The target is shikimate kinase from Bacteriovoracales, an enzyme of the pathway that makes aromatic amino acids. The site is a mostly helical surface where charged side chains surround a hydrophobic patch, and a 63-residue minibinder lays its first helix across it.

Target sequence: MKLFICGFSGAGKTTFAEKFSVSDSFGVFDLDEEIFNRMGSGHDHLGDYIEEIGIDEFRKDEIDMIKVLHQNFKDNYLIVLGGGALESSEILEHIKNVDGKLIFINTDFETCYKRLQSVEDRPLMKKGKAFMQDLYNKRLPTYQAADLHLSENDLRGIKTVEELVTFVNK

Starting binder: LDFEYIAAEVNLGLRYVRYVLKREGASEEAVRRIEELEEAFKDFEDFVYERDPSLRAGKRRRR

Folding the sequences together gives this model.
Amino acid sequence: MKLFICGFSGAGKTTFAEKFSVSDSFGVFDLDEEIFNRMGSGHDHLGDYIEEIGIDEFRKDEIDMIKVLHQNFKDNYLIVLGGGALESSEILEHIKNVDGKLIFINTDFETCYKRLQSVEDRPLMKKGKAFMQDLYNKRLPTYQAADLHLSENDLRGIKTVEELVTFVNK
Amino acid sequence: LDFEYIAAEVNLGLRYVRYVLKREGASEEAVRRIEELEEAFKDFEDFVYERDPSLRAGKRRRR
């Protein structure tokens, strides 16, 4: 089973996925962290790396790293996508080609924004709340096209890999 | 180990070399040479896929 999580920054994607990292049978990866660990040497935060190389180059890192992770695991993995990763059609095409499932963590903007105010690495937060609201609205249709949607109740109720697999297979 | 996914490893590596060279203030010639390698490898990938599309991984049939 090949799972991909999307949603806006601050939606709770990484926190949710970390629940499943204790399973030896299921690889759990945060795409931004995997890229930063490999490519981001010499920077304190992912945002500084992205500012240096530019967003177009970072989109290349995203699709290439997704392919590398797939090579290493082939099956039984969950990849958390960055909030803007689906702006490129290449990742959506890859997900379809590997029979992956795209899961949208449907957290409202105000909740996302409140969580982001407590995070130190906040390059987009410097542009202000109105900008972030516009970005959320721009991205929402792509997230809503996901195969599955998780509500806040689902996030609280799904605690194990087995429960996640059961939910995905409904 | 499909070619497409091994090629992704190579692309990440070459891009990282270019980033390091620029960060360390390498000469314009050194940067140009790594950029030429990146382009040559992309051209090679395109050549491979043009002759044998099945080397793209995913749901595509394999021989």

All structures and changes in binding here are computed, not measured. Each variant is made from, and compared with, the best design so far, called the incumbent.

## Tyr16Asp

Binder Tyr16, in the first helix, rests against target Met39. Does the Tyr16Asp variant hold on to the target more tightly?

Seemingly yes, by prediction, and it becomes the incumbent. Asp16 also touches Met39, so the contacts leave the gain unexplained. A small, polar side chain may simply fit better here.

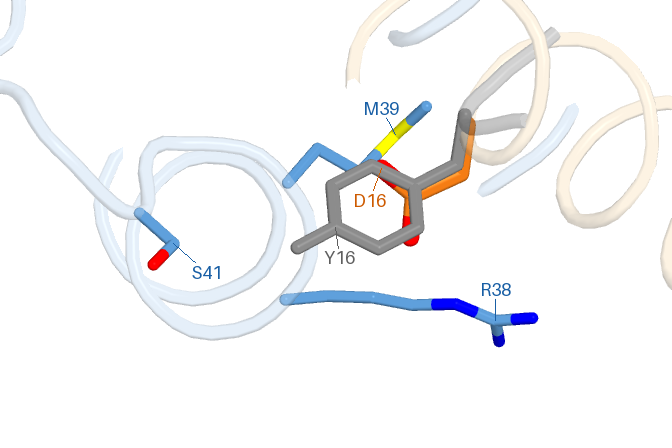
Tyr16Asp near target Arg38, Met39 and Ser41, with the old side chain gray, the new one orange and target residues blue. Dashes in these pictures mark polar contacts in a single prediction; the description keeps to bonds found in a majority of the models.

## Asp16Trp

Binder Asp16 lies against target Met39. Is Asp16Trp expected to improve, impair or maintain binding?

It likely impairs it severely, and Asp16 stays. No reliable complex emerges. With tyrosine also trailing aspartate, this position seems to disfavor bulky rings.

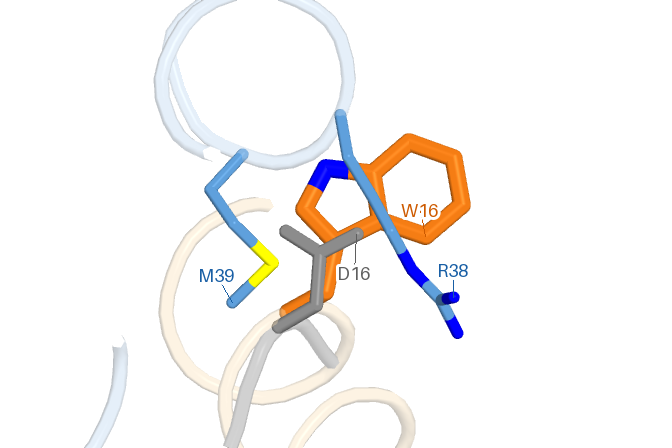
Asp16Trp beside target Arg38 and Met39.

## Arg61Glu

Binder Arg61, in the C-terminal tail, has no lasting contact with the target. Is predicted binding diminished in the Arg61Glu variant?

No, it is about the same, and the edit is not kept. Glu61 only grazes target Asn97, so the charge here probably matters little.

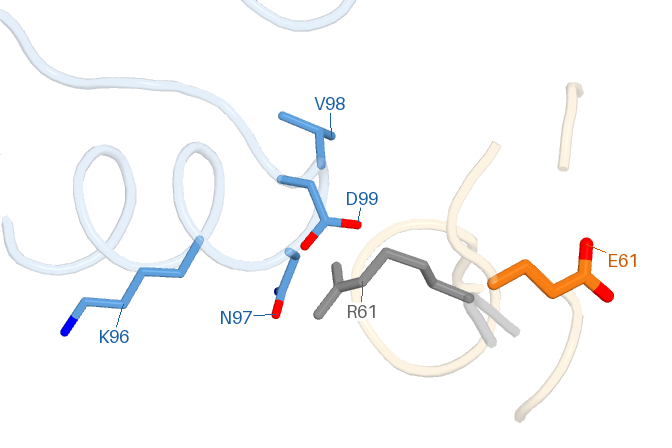
Arg61Glu near target Lys96, Asn97, Val98 and Asp99.

## Tyr5Ile/Arg63Ser

Binder Tyr5, early in the first helix, leans on target Lys67, His70, Gln71 and His94, while the terminal Arg63 has no steady partner. Does Tyr5Ile/Arg63Ser grip more tightly?

Seemingly not; its modelled grip loosens sharply, and both edits are dropped. Its placement on the target is uncertain. Branched, nonpolar isoleucine may suit those polar neighbors poorly, though neither edit is tested alone.

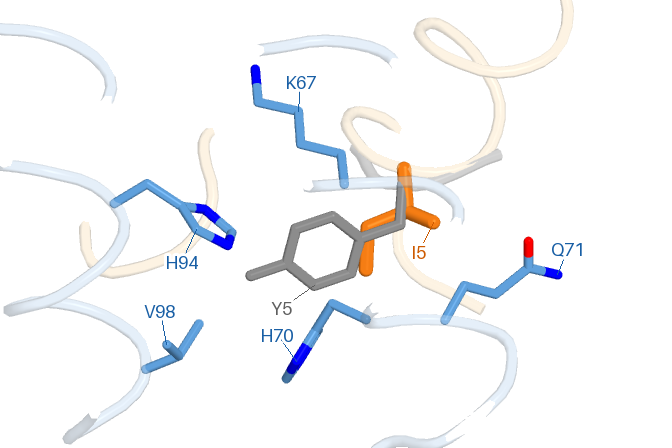
Tyr5Ile among target Lys67, His70, Gln71, His94 and Val98.

## Arg18Asp

Binder Arg18, in the first helix, forms a salt bridge with target Glu57. Should Arg18Asp improve, impair or maintain binding?

The prediction is a large impairment, with no trustworthy binding position, so Arg18 stays. Aspartate would presumably replace attraction to Glu57 with repulsion.

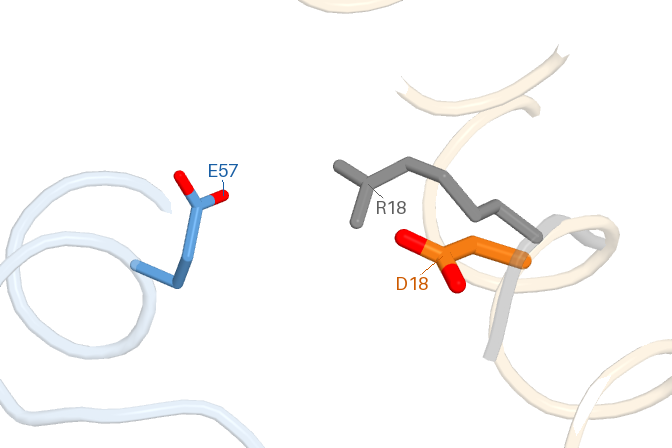
Arg18Asp beside target Glu57.

## Glu9Gln/Arg23His

In the first helix, binder Glu9 pairs with target Arg38 and touches Val68. Binder Arg23 lies along target Glu52, forms a salt bridge with it, and hydrogen-bonds to the backbone of Met39 and Ser41. Is binding diminished in Glu9Gln/Arg23His?

Yes, greatly diminished in the prediction, and the pair is discarded. The binder finds no convincing placement. Both edits remove a charge that served a salt bridge, so either could be responsible.

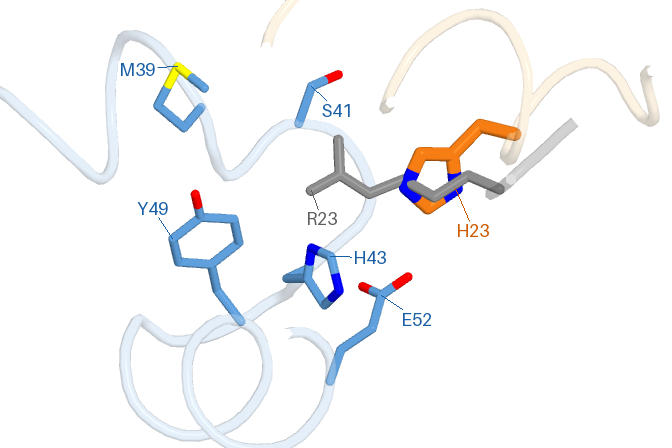
Arg23His near target Met39, Ser41, His43, Tyr49 and Glu52.

## Leu1Ser/Arg23Leu

Binder Leu1, at the N-terminus, makes no steady contact, whereas Arg23 engages target Glu52 and the Met39 and Ser41 backbone. Does Leu1Ser/Arg23Leu hold on more tightly?

Seemingly not; its predicted grip loosens, and the incumbent stands. Ser1 remains free, and Leu23 merely rests against target Gly42. Losing arginine's polar bonds is the likelier cause, although the edits come together.

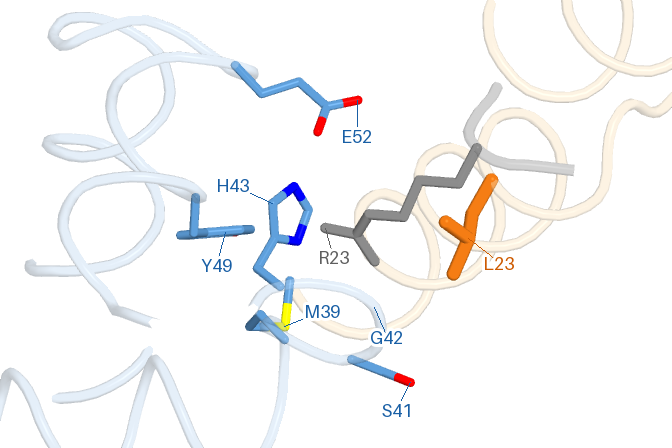
Arg23Leu near target Met39, Ser41, Gly42, His43, Tyr49 and Glu52.

## Arg23Glu

Binder Arg23 supplies a positive partner for target Glu52, along with its backbone hydrogen bonds. Does Arg23Glu improve, impair or maintain computed binding?

It likely impairs it badly and is set aside. No dependable complex forms. Glutamate would be expected to repel Glu52, and its side chain cannot donate those hydrogen bonds.

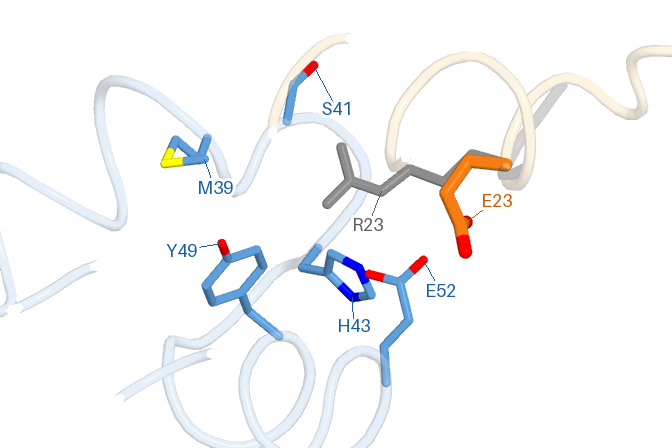
Arg23Glu laid onto the earlier design's pose, near target Met39, Ser41, His43, Tyr49 and Glu52.

## Asp16Tyr/Gly58Thr

Binder Asp16 touches target Met39, and Gly58, in the binder's tail, brushes target Asn97. Is predicted binding diminished in Asp16Tyr/Gly58Thr?

Yes, diminished, and neither edit is kept. Yet contacts grow: Tyr16 meets target Met39 and Ser41, Thr58 settles against Asn97, and binder Arg15 reaches Met39. These do not explain the loss, which agrees with the earlier preference for Asp16, though Thr58 may contribute.

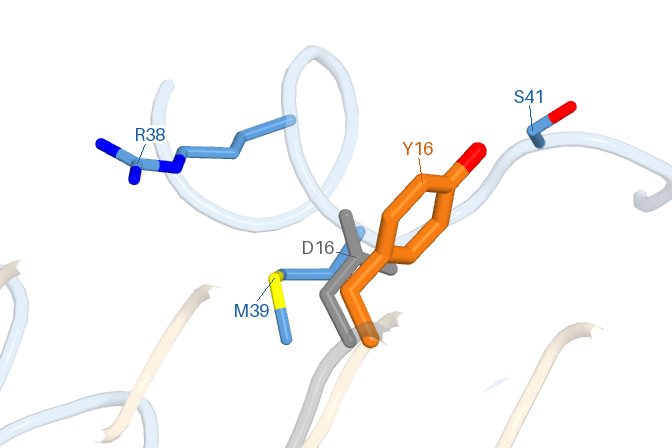
Asp16Tyr near target Arg38, Met39 and Ser41.

## Arg23Lys

Binder Arg23 links target Glu52 with the backbone of Met39 and Ser41. Does the Arg23Lys variant hold on more tightly?

Seemingly not; its computed grip is far looser, its position is unresolved, and Arg23 stays. Lysine keeps the charge, so charge alone appears insufficient. Arginine's longer reach and forked tip probably let it bond to several partners at once.

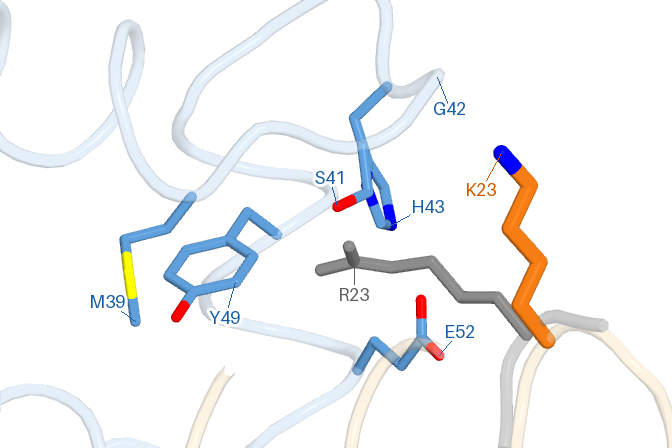
Arg23Lys near target Met39, Ser41, Gly42, His43, Tyr49 and Glu52.

## Glu9Lys

Binder Glu9 forms a salt bridge with target Arg38 and sits against Val68. Is Glu9Lys predicted to improve, impair or maintain binding?

It likely impairs it greatly, and Glu9 stays. The complex cannot be modelled with assurance. Lysine would bring a like charge to Arg38, and both replacements tried here are consistent with a need for an acid.

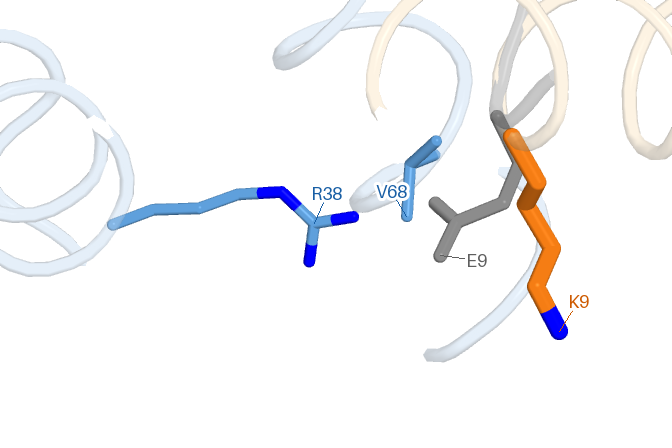
Glu9Lys beside target Arg38 and Val68.

## Asp2Lys

Binder Asp2, just ahead of the first helix, forms a salt bridge with target Lys74. Is binding diminished in Asp2Lys?

No, it is predicted to be essentially undiminished, and the incumbent stays. Lys2 finds no lasting partner. A bridge at an exposed, flexible end probably contributes little.

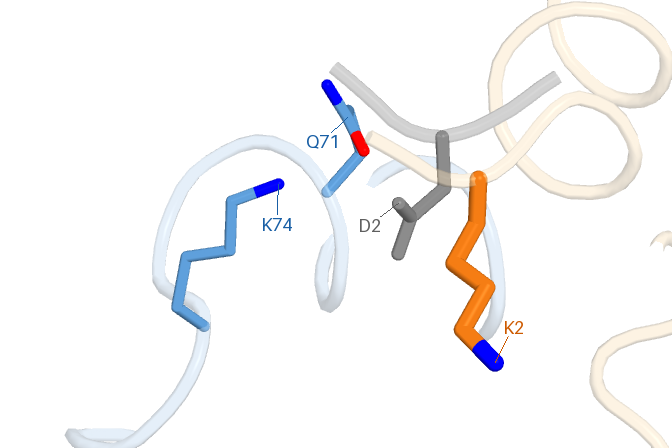
Asp2Lys near target Gln71 and Lys74.

## Leu12Val/Tyr19Asn

Midway along the first helix, binder Leu12 nestles among target Arg38, Met39, Asp61, Asp64 and Met65. Binder Tyr19 lies against target Met39, Tyr49 and Ile53 and hydrogen-bonds to Glu57. Does Leu12Val/Tyr19Asn grip more tightly?

Seemingly not; its modelled grip loosens, and both edits are dropped. No clear binding arrangement appears. Both replacements are shorter and may fall short of their partners, but their effects cannot be separated.

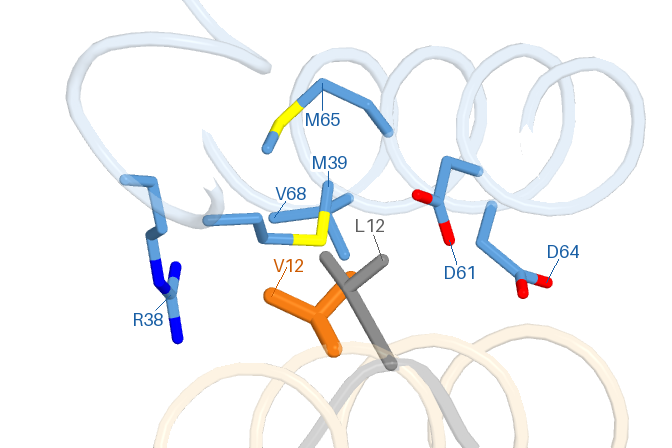
Leu12Val among target Arg38, Met39, Asp61, Asp64, Met65 and Val68.

## Tyr19Phe

Binder Tyr19 sets its ring against target Met39, Tyr49 and Ile53 and its hydroxyl toward Glu57. Does Tyr19Phe improve, impair or maintain predicted binding?

It likely impairs it sharply and is not kept. The binder's placement becomes doubtful. Only the hydroxyl is removed, which suggests that a hydrogen-bond donor reaching Glu57 is important.

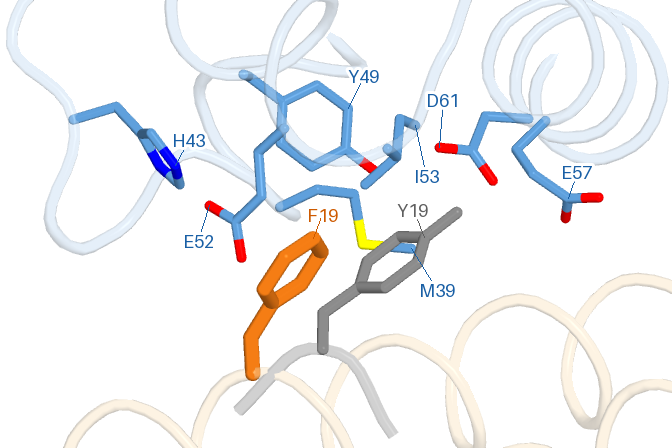
Tyr19Phe near target Met39, His43, Tyr49, Glu52, Ile53, Glu57 and Asp61.

## Arg15Tyr

Binder Arg15, in the first helix, forms salt bridges with target Asp61 and Asp64, lies along Lys60 and hydrogen-bonds to its backbone. Is binding diminished in Arg15Tyr?

Yes, heavily diminished by computation, with no credible complex, so Arg15 stays. A neutral ring presumably cannot satisfy the two aspartates.

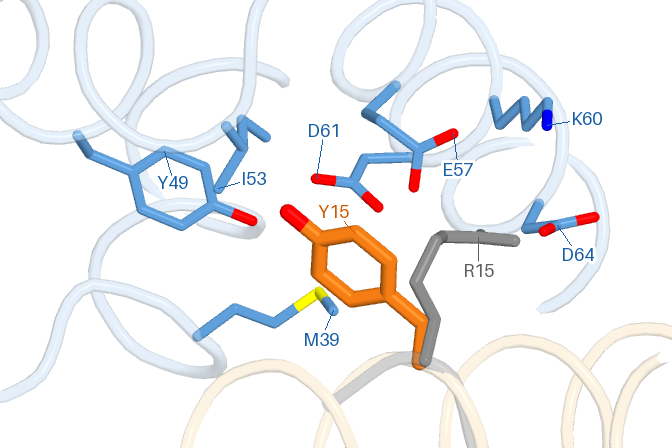
Arg15Tyr laid onto the earlier design's pose, near target Met39, Tyr49, Ile53, Glu57, Lys60, Asp61 and Asp64.

## Tyr19Arg

Binder Tyr19 touches target Met39, Tyr49 and Ile53 and hydrogen-bonds to Glu57. Does the Tyr19Arg variant hold on more tightly?

Seemingly yes, in the prediction, and it becomes the incumbent. Arg19 still touches Ile53, hydrogen-bonds to Tyr49 and the Glu57 backbone, and forms salt bridges with target Glu57 and Asp61. Binder Arg23 also picks up target His43. Arginine probably succeeds as a long donor, which phenylalanine and asparagine are not, while adding a charge suited to this acidic patch.

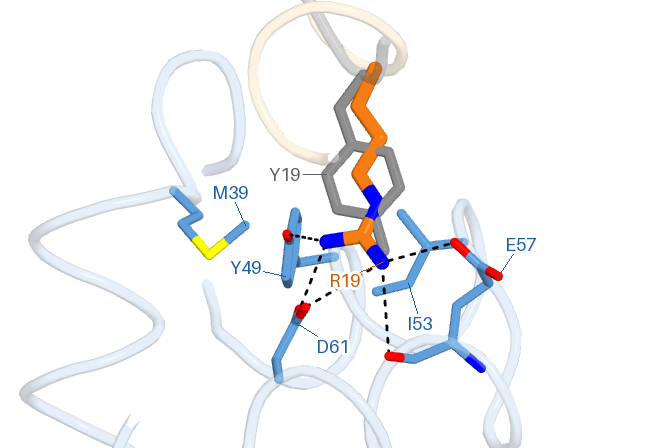
Tyr19Arg among target Met39, Tyr49, Ile53, Glu57 and Asp61.

## Tyr5Ser/Gly13Glu

Binder Tyr5 leans on target Lys67, His70, Gln71 and His94, and Gly13, in the same helix, just skims target Arg38. Is Tyr5Ser/Gly13Glu expected to improve, impair or maintain binding?

It likely improves it, and both edits enter the incumbent. Ser5 hydrogen-bonds to the Lys67 backbone and touches Gln71, while Glu13 forms a salt bridge with Arg38. Binder Arg23 loses its hydrogen bond to the target Ser41 backbone. Either new bond could account for the gain. Serine, like tyrosine, has a hydroxyl that isoleucine lacks, but no variant isolates position 5.

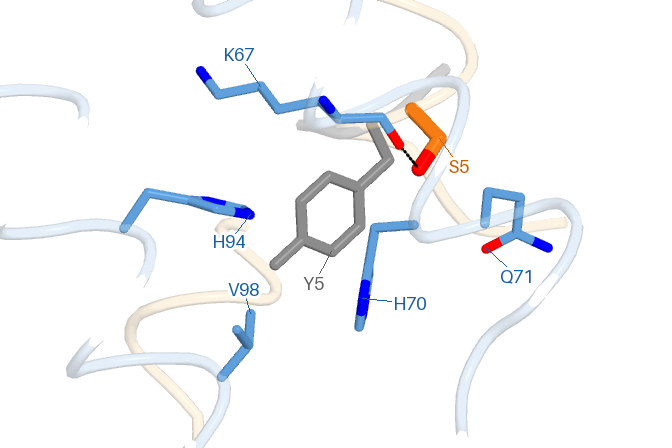
Tyr5Ser near target Lys67, His70, Gln71, His94 and Val98.

## What the target wants

The best design overall carries Tyr5Ser/Gly13Glu/Tyr16Asp/Tyr19Arg. It is predicted to bind far better than the start, with a confidently modelled interface.

Final binder: LDFESIAAEVNLELRDVRRVLKREGASEEAVRRIEELEEAFKDFEDFVYERDPSLRAGKRRRR

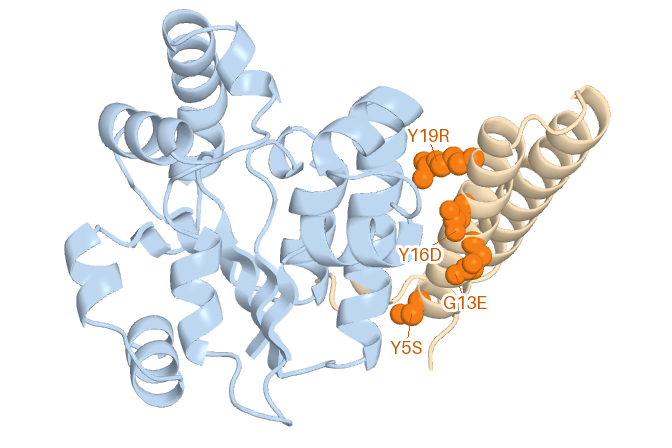
The whole final complex, with the target pale blue, the binder pale orange and side chains that differ from the start as orange spheres.

The predictions favor a first helix whose charges complement the target's. Binder arginines at 15, 18, 19 and 23 face the acidic stretch of target Glu52, Glu57, Asp61 and Asp64, while binder glutamates at 9 and 13 meet target Arg38. Between them, binder Leu12 covers target Met39 and Met65, and small, polar Asp16 outperforms aromatic rings. Ser5 is favored together with Glu13, and binder Glu4 and Ala8 lie against target Lys67, though neither is varied.

The tested charges at binder positions 2 and 61 matter little. In the tail, binder Lys59 pairs with target Glu93, while binder Arg56 sits near the like charge of target Lys67, both untested.

The predictions argue against reversing the charge at 9, 18 or 23, replacing Arg15 with tyrosine or Arg23 even with lysine, placing a bulky ring at 16, or leaving position 19 without a long hydrogen-bond donor.